# Minibinder design against a Trichinellida DB domain-containing protein

The target is a Trichinellida protein containing a DB domain, a domain of unknown function.

Target sequence, which may be one domain of the protein: MQPGTCMPISNSESGGAGCGSAPDYSPCLPLDKANTLFRECCEQLNLGTCIRLCHYDVTLNKAKHLFDNGICTVEMIPKYLYCASQGKDNSACCAKKGVFKSGGDRCQKFCNSAGSEDTITPKDISCASQLHQILGCHWSGLK

Starting minibinder sequence: LLEIYKSLSPDEQKFFINFLKWVQKYYEERKEENGGEEMEEEELEAELEEYMKAFMELIKALNQ

Backbone model:
């Protein structure tokens, strides 16, 4: 019986008692609750209309659209990732999901971005290909 | 740069131009941090090649 949902929607199988941790890094919060927390944080940090990016199921094409039209800017990314992670370091999940293998070690700043001093550079644009995995890891870290 | 630009769709061309604007801003900021010192031409060319490679990797991901 699963009265609450710490599990991702696509993973309804038994054995998910260890949500948010290795080896599966499955979310503890349902998507709609996680997205509400994400959006509310982005509103509180004054991301303006860029709050349209503040949901865990955002697509890479939607992200591209919002950046191309100036709705989101590179300067907003640290606040965006702080809201996604709620300040938690999710590097272990990102490593397990292959973020660093596919995007390189430079992508670590997007998995532990709360309070990060690392500057975002144009070479980091390749890390955007890992958006789904990065956001999934941050979602899994929510309590 | 022109060869890459011509290989892209109109929507991708807009994205490429916006990316180049970011690269330009980044170099201007880095130059200011280094007291106005210009990079070596050979070093600059190597970094730009890396940026173009990273951009094209993302284009491939967008087209999957």
């Amino acid at each position: 019986m699963q009265p609450g949902t710490c599990m991702p929607i696509s993973n309804s199988e038994s054995g998910g008692a260890g949500c948010g941790s290795a080896p599966d890094y499955s979310p503890c919060l349902p998507l709609d609750k996680a997205n509400t927390l994400f959006r509310e944080c982005c509103e509180q940090l004054n991301l303006g209309t860029c709050i349209r990016l503040c949901h865990y199921d955002v697509t890479l094409n939607k992200a591209k659209h919002l950046f191309d039209n100036g709705i989101c800017t590179v300067e907003m990314i640290p606040k965006y990732l702080y809201c996604a992670s709620q300040g938690k370091d999710n590097s272990a999940c990102c490593a397990k999901k292959g973020v660093f293998k596919s995007g390189g070690d430079r992508c670590q700043k997007f998995c532990n971005s709360a309070g990060s001093e690392d500057t975002i550079t144009p070479k980091d644009i390749s890390c955007a290909s890992q958006l789904h995995q990065i956001l999934g890891c941050h979602w899994s870290g929510l309590k | 740069l022109l060869e890459i630009y011509k290989s892209l769709s109109p929507d991708e061309q807009k994205f490429f131009i916006n990316f180049l604007k970011w690269v330009q801003k980044y170099y201007e900021e880095r130059k200011e941090e280094n007291g106005g010192e210009e990079m070596e031409e050979e070093e600059l060319e190597a970094e730009l090649e890396e940026y173009m490679k990273a951009f094209m990797e993302l284009i491939k991901a967008l087209n999957q």

All structures and binding outcomes here are computed predictions, not measurements.

## Contacts along binder helices 2 and 3

The predicted affinity of the L58V candidate comes out ahead of the starting design's. Leu58, on binder helix 3, lies against target Leu60, Ile125, Ala128 and Ser129, whereas valine reaches only Ile125 and Ala128. Binder Ala54 also shifts from target Lys123 to Ser126, so the smaller side chain may let the helix settle differently. This candidate becomes the current lead.

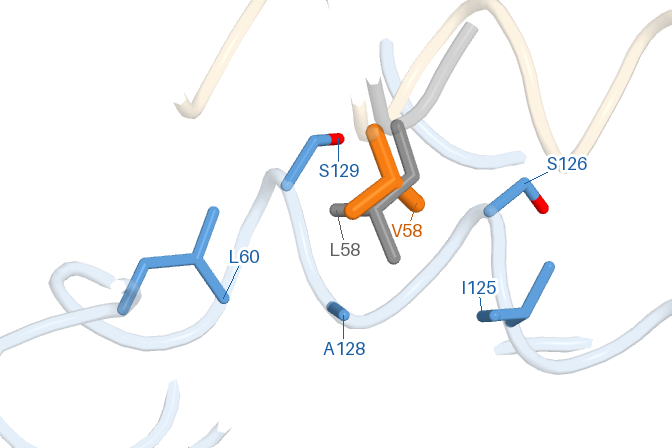
L58V, with the old side chain in gray, the new one in orange, and target Leu60, Ile125, Ser126, Ala128 and Ser129 in blue. Throughout, dashed lines are the polar contacts of just the one model drawn; the discussion ignores those that don't recur across predictions.

In the current lead, N18Y, W22I and Y26W together sharply reduce predicted binding. All are on helix 2. Binder Tyr18 rests on target Phe67 and Asp68 but lacks asparagine's hydrogen bonds to the Asp68 backbone and side chain. Binder Trp22 spans target Val74, Ile120, Thr121 and Pro122, while isoleucine only grazes Val74. Position 26 keeps target Pro122 and loses Thr121. The lost hydrogen bonds and aromatic surface are plausible causes, though no change is isolated. The set is dropped.

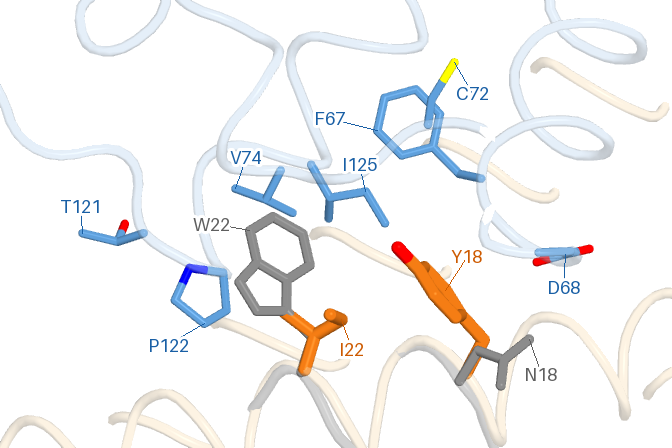
W22I and N18Y, with target residues including Phe67, Asp68, Val74 and Pro122.

E50Y is flagged as a possible no-op for predicted affinity. Like glutamate, tyrosine at this helix 3 position leans on target Lys123, and it adds hydrogen bonds to that residue's backbone and to target Ser126. Losses elsewhere may offset these: binder Phe15 leaves target Ile125, and binder Lys25 loses its salt bridge to target Glu75. The current lead stands.

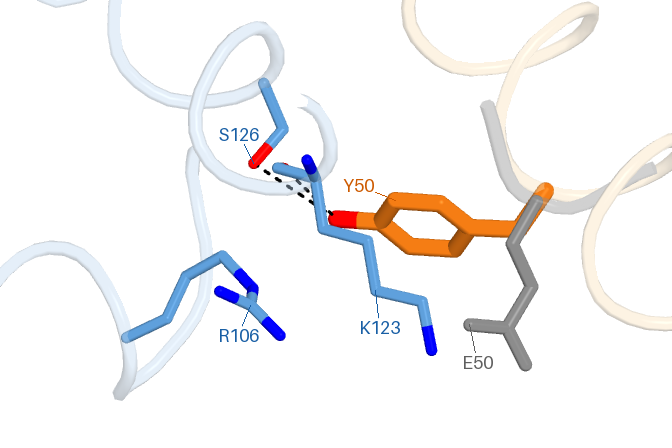
E50Y beside target Arg106, Lys123 and Ser126.

The modelled binding outcome for L44K, compared with the current lead, is a wash. Neither side chain at this helix 3 position stays in contact with the target, which probably explains why the charge is tolerated. Leucine stays.

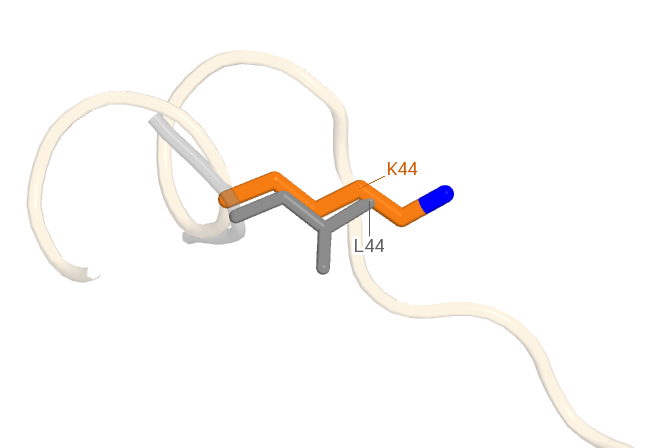
L44K, with no target residue near enough to draw.

With Y26R, the binder is expected to hold the target much as before. On helix 2, tyrosine touches target Thr121 and Pro122, and arginine keeps only Pro122. A salt bridge appearing between binder Glu47 and target Lys123 may compensate. The change is not kept.

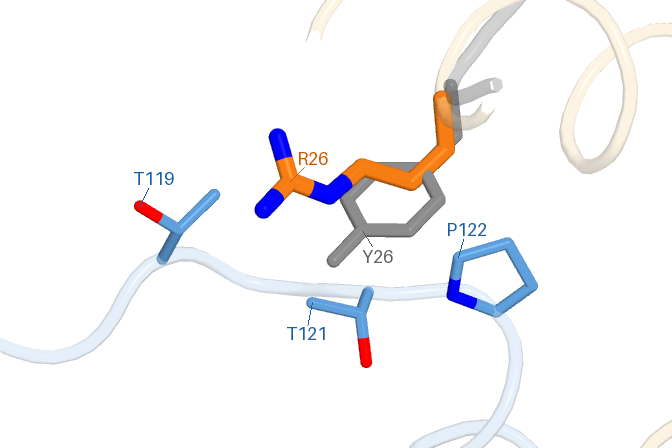
Y26R near target Thr119, Thr121 and Pro122.

The predicted affinity of the candidate with N18P, E40D and V58F falls behind the current lead's. Proline still touches target Asp68 but gives up asparagine's hydrogen bonds, and it tends to distort helices. Nearby, binder Asp11 loses its salt bridge to target Lys64, and binder Lys14 its hydrogen bond to target Asn69. Binder Phe58 regains the target contacts leucine had, while position 40 sits in a loop off the interface. A disturbed helix 2 or the bulk at 58 could be responsible, and all three changes are dropped.

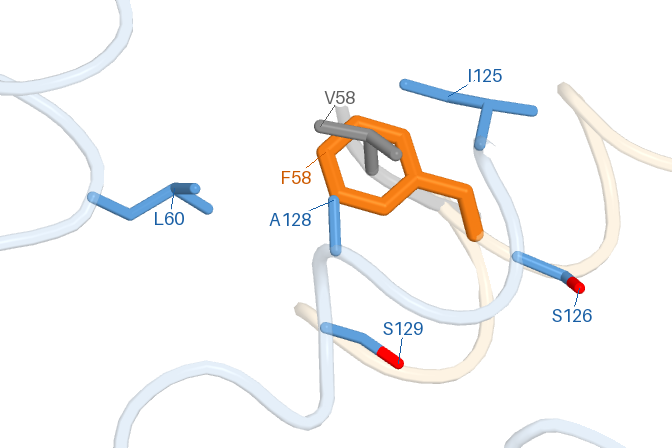
V58F among target Leu60, Ile125, Ser126, Ala128 and Ser129.

## Around target Pro122 and Lys123

In this binder, Y26W alone boosts predicted binding. Tryptophan meets the same target residues as tyrosine, Thr121 and Pro122, but its larger ring may cover them better, and aromatic faces generally pair well with proline. Target Lys123 also gains a salt bridge from binder Glu47 and contact with binder Ala54. This becomes the current lead, and it suggests that the earlier triple suffered from N18Y, W22I or both.

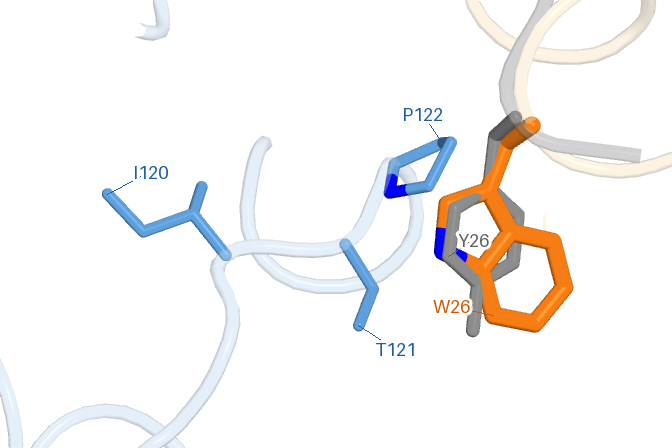
Y26W beside target Ile120, Thr121 and Pro122.

E47F is flagged as a loss in predicted affinity. Glu47, on binder helix 3, pairs with the positive charge of target Lys123, whereas phenylalanine finds no lasting contact. The missing salt bridge is the likely cost, and glutamate stays.

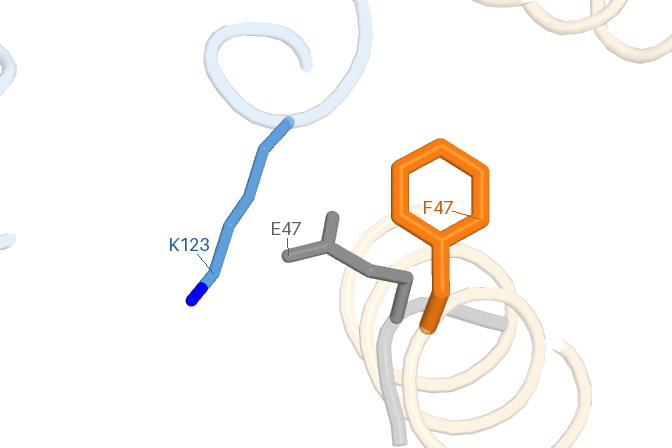
E47F with target Lys123.

The computed binding outcome for E50Y, Y51F and E57V together, against the current lead, is a gain. On helix 3, binder Tyr50 still lies along target Lys123 but trades a salt bridge with it for a hydrogen bond to target Arg106. Binder Phe51 keeps tyrosine's contacts with target Pro122 and Lys123, so the hydroxyl appears dispensable. Binder Val57 sits against target Ser126, where glutamate only brushes Ser126 and Ser129. A less charged, more hydrophobic face may fit better, but no single change can be credited, and E50Y alone is neutral in an earlier lead. All three enter the current lead.

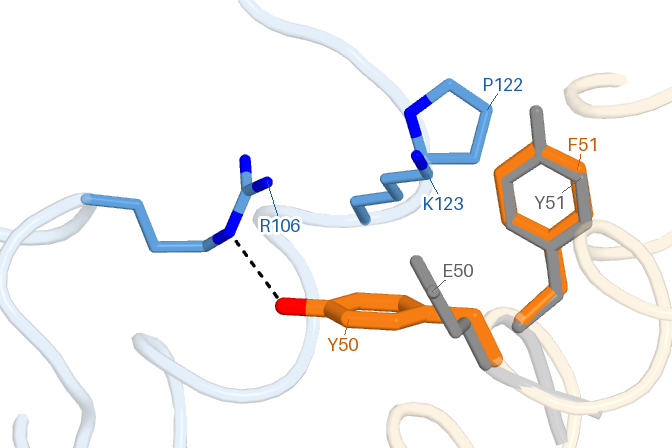
Y51F and E50Y with target Arg106, Pro122 and Lys123.

## Target Lys64, Lys123 and the binder's charged surface

With D11S, E47F and E49K, the binder is predicted to bind far less avidly. On helix 2, binder Ser11 replaces aspartate's salt bridge to target Lys64 with hydrogen bonds. Binder Phe47 touches target Lys123 but cannot pair with its charge, and position 49 on helix 3 stays off the target. Removing negative partners from both lysines may contribute. The set is dropped.

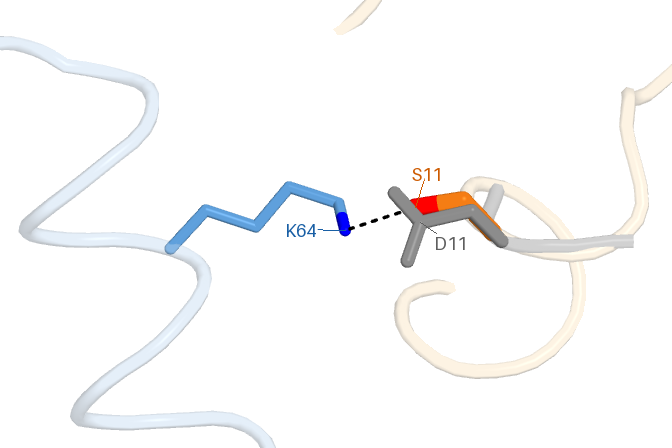
D11S, from the combined candidate, with target Lys64.

The modelled affinity of E47F alone comes out behind the current lead's. This time the ring does rest against target Lys123, yet the result is again a loss, suggesting that nonpolar contact cannot replace the salt bridge. Glutamate is retained.

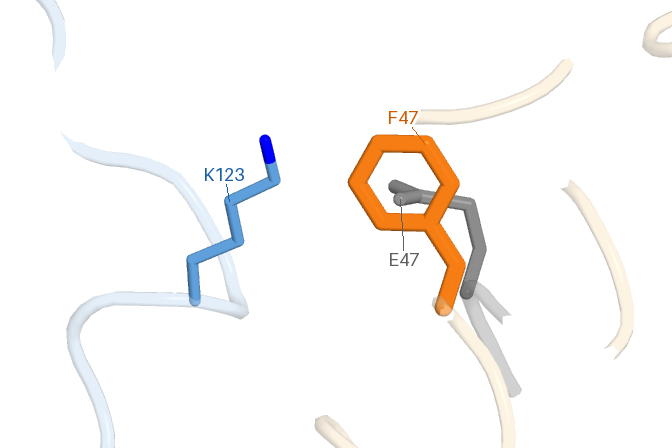
E47F beside target Lys123.

By itself, E49K does not appreciably alter predicted binding. Neither residue engages the target steadily, so the charge reversal probably has little to act on. It is not carried forward.

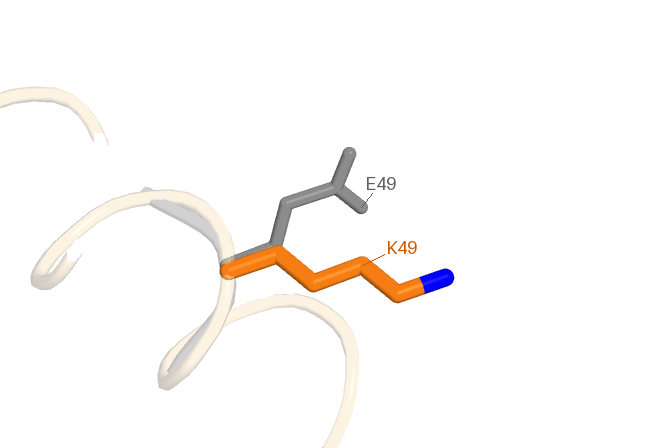
E49K, with no target residue within drawing distance.

E29K registers as a possible no-op for computed affinity. This helix 2 position has no stable target contact with either charge. The salt bridge from binder Lys25 to target Glu75 disappears, hinting that it contributes little. The current lead is unchanged.

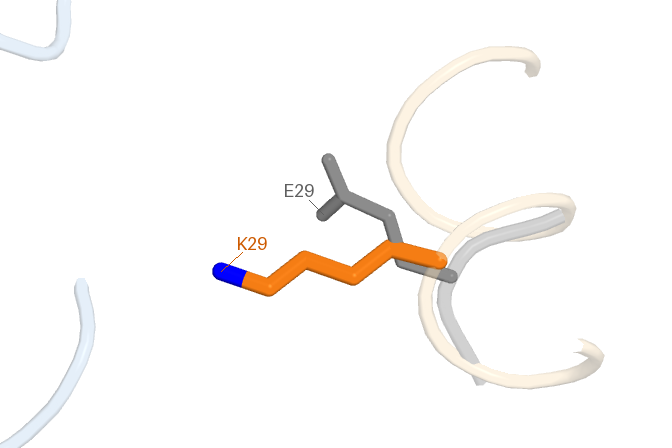
E29K, with no target residue close enough to show.

The predicted binding outcome for D11S alone is a wash. Serine's hydrogen bonds to target Lys64, one involving backbone, may stand in for the salt bridge, and binder Trp22 picks up contact with target Ile125. Aspartate stays.

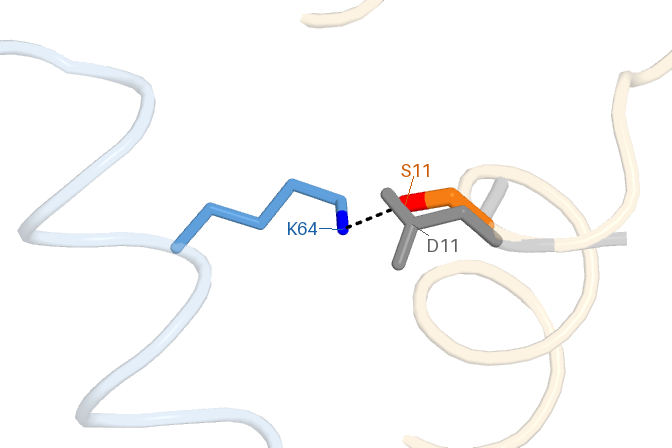
D11S beside target Lys64.

With D11S, Q24E and E49K, the binder may well bind just as before, according to the prediction. Serine again hydrogen-bonds to target Lys64 in place of the salt bridge, while positions 24, on helix 2, and 49 remain off the interface. D11S and E49K are thus tolerated together here, which points to E47F in their earlier large loss, although the contacts do not explain why that loss exceeds E47F's own. None is kept.

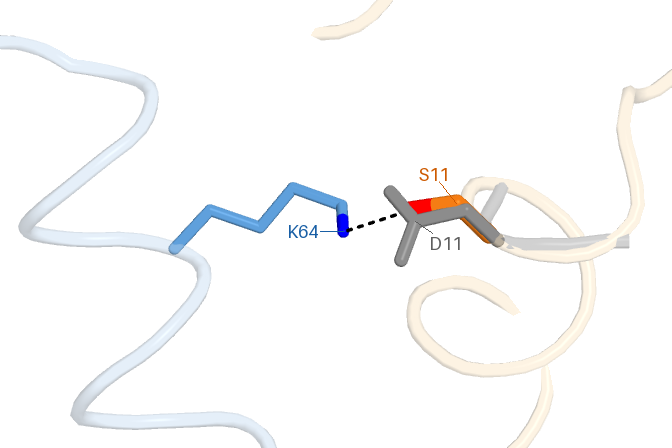
The D11S change of this candidate, with target Lys64.

The expected affinity of the candidate with D11S, E29K and E47F trails the current lead's. Binder Ser11 hydrogen-bonds to target Lys64, position 29 has no steady partner, and binder Phe47 again swaps the salt bridge to target Lys123 for simple contact. E47F is the probable cause, since only it is unfavorable alone. The current lead stands.

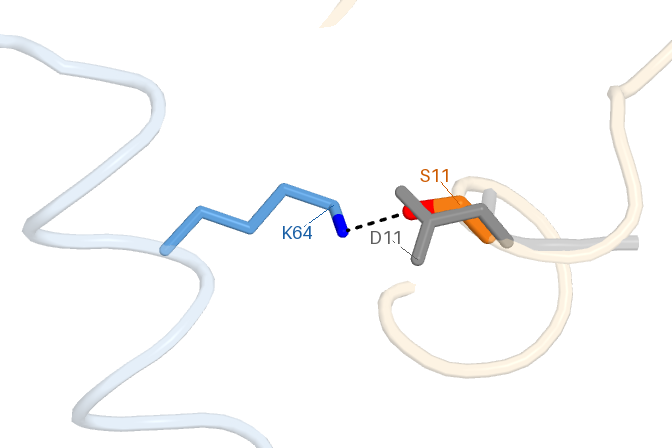
D11S and target Lys64 in close-up.

## Between target Asp68 and Pro122

Together, N18I, W22Y and F51N greatly reduce predicted binding. In the current lead, binder Asn18 hydrogen-bonds to target Asp68, binder Trp22 covers target Val74 and Ile120 through Pro122, and binder Phe51 meets target Pro122 and Lys123. The candidate cannot be placed reliably on the target, so its contacts are unknown. Removing a polar anchor while shrinking two aromatic side chains plausibly undermines the interface. The changes are dropped.

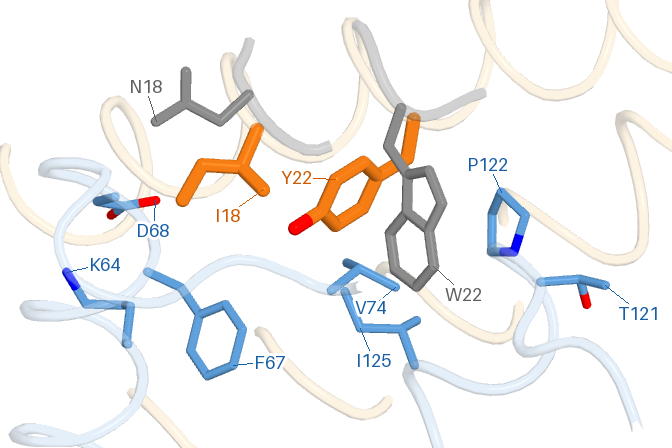
W22Y and N18I laid onto the current lead's pose, with target residues including Asp68, Val74, Thr121 and Pro122.

## The interface as a whole

The best design carries Y26W, E50Y, Y51F, E57V and L58V. Its predicted binding is far better than the starting design's, and its interface is modelled with confidence.

Final sequence: LLEIYKSLSPDEQKFFINFLKWVQKWYEERKEENGGEEMEEEELEAELEYFMKAFMVVIKALNQ

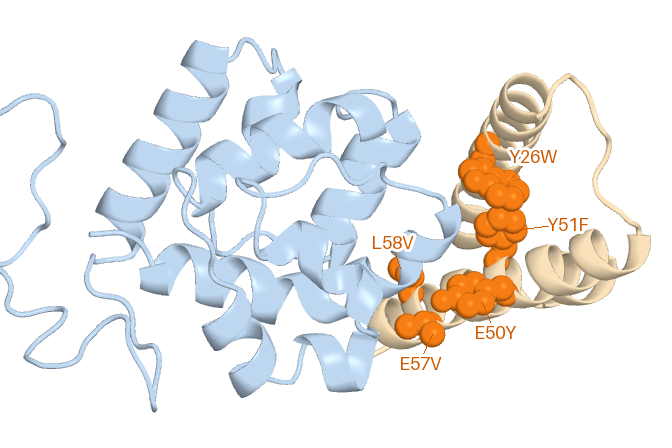
The final complex, with the target in pale blue, the binder in pale orange, and side chains that differ from the start as orange spheres.

The predictions favor an aromatic cluster around target Pro122, built from binder Phe19, Trp22, Trp26 and Phe51, with the clearest evidence for tryptophan at 26. They also favor compact valine at 58, which joins binder Phe15 and Phe19 against target Ile125. Binder Tyr50, Phe51 and Val57 are supported as a group.

Among polar contacts, they favor glutamate at 47 opposite target Lys123, and probably asparagine at 18 opposite target Asp68. Position 11 accepts aspartate or serine as a partner for target Lys64, and binder positions 24, 29, 44 and 49 can tolerate charge changes without benefit. The predictions argue against phenylalanine at 47 and, on the evidence of combined changes only, against removing the hydrogen bonds at 18 or shrinking the aromatic surface at 22 and 51.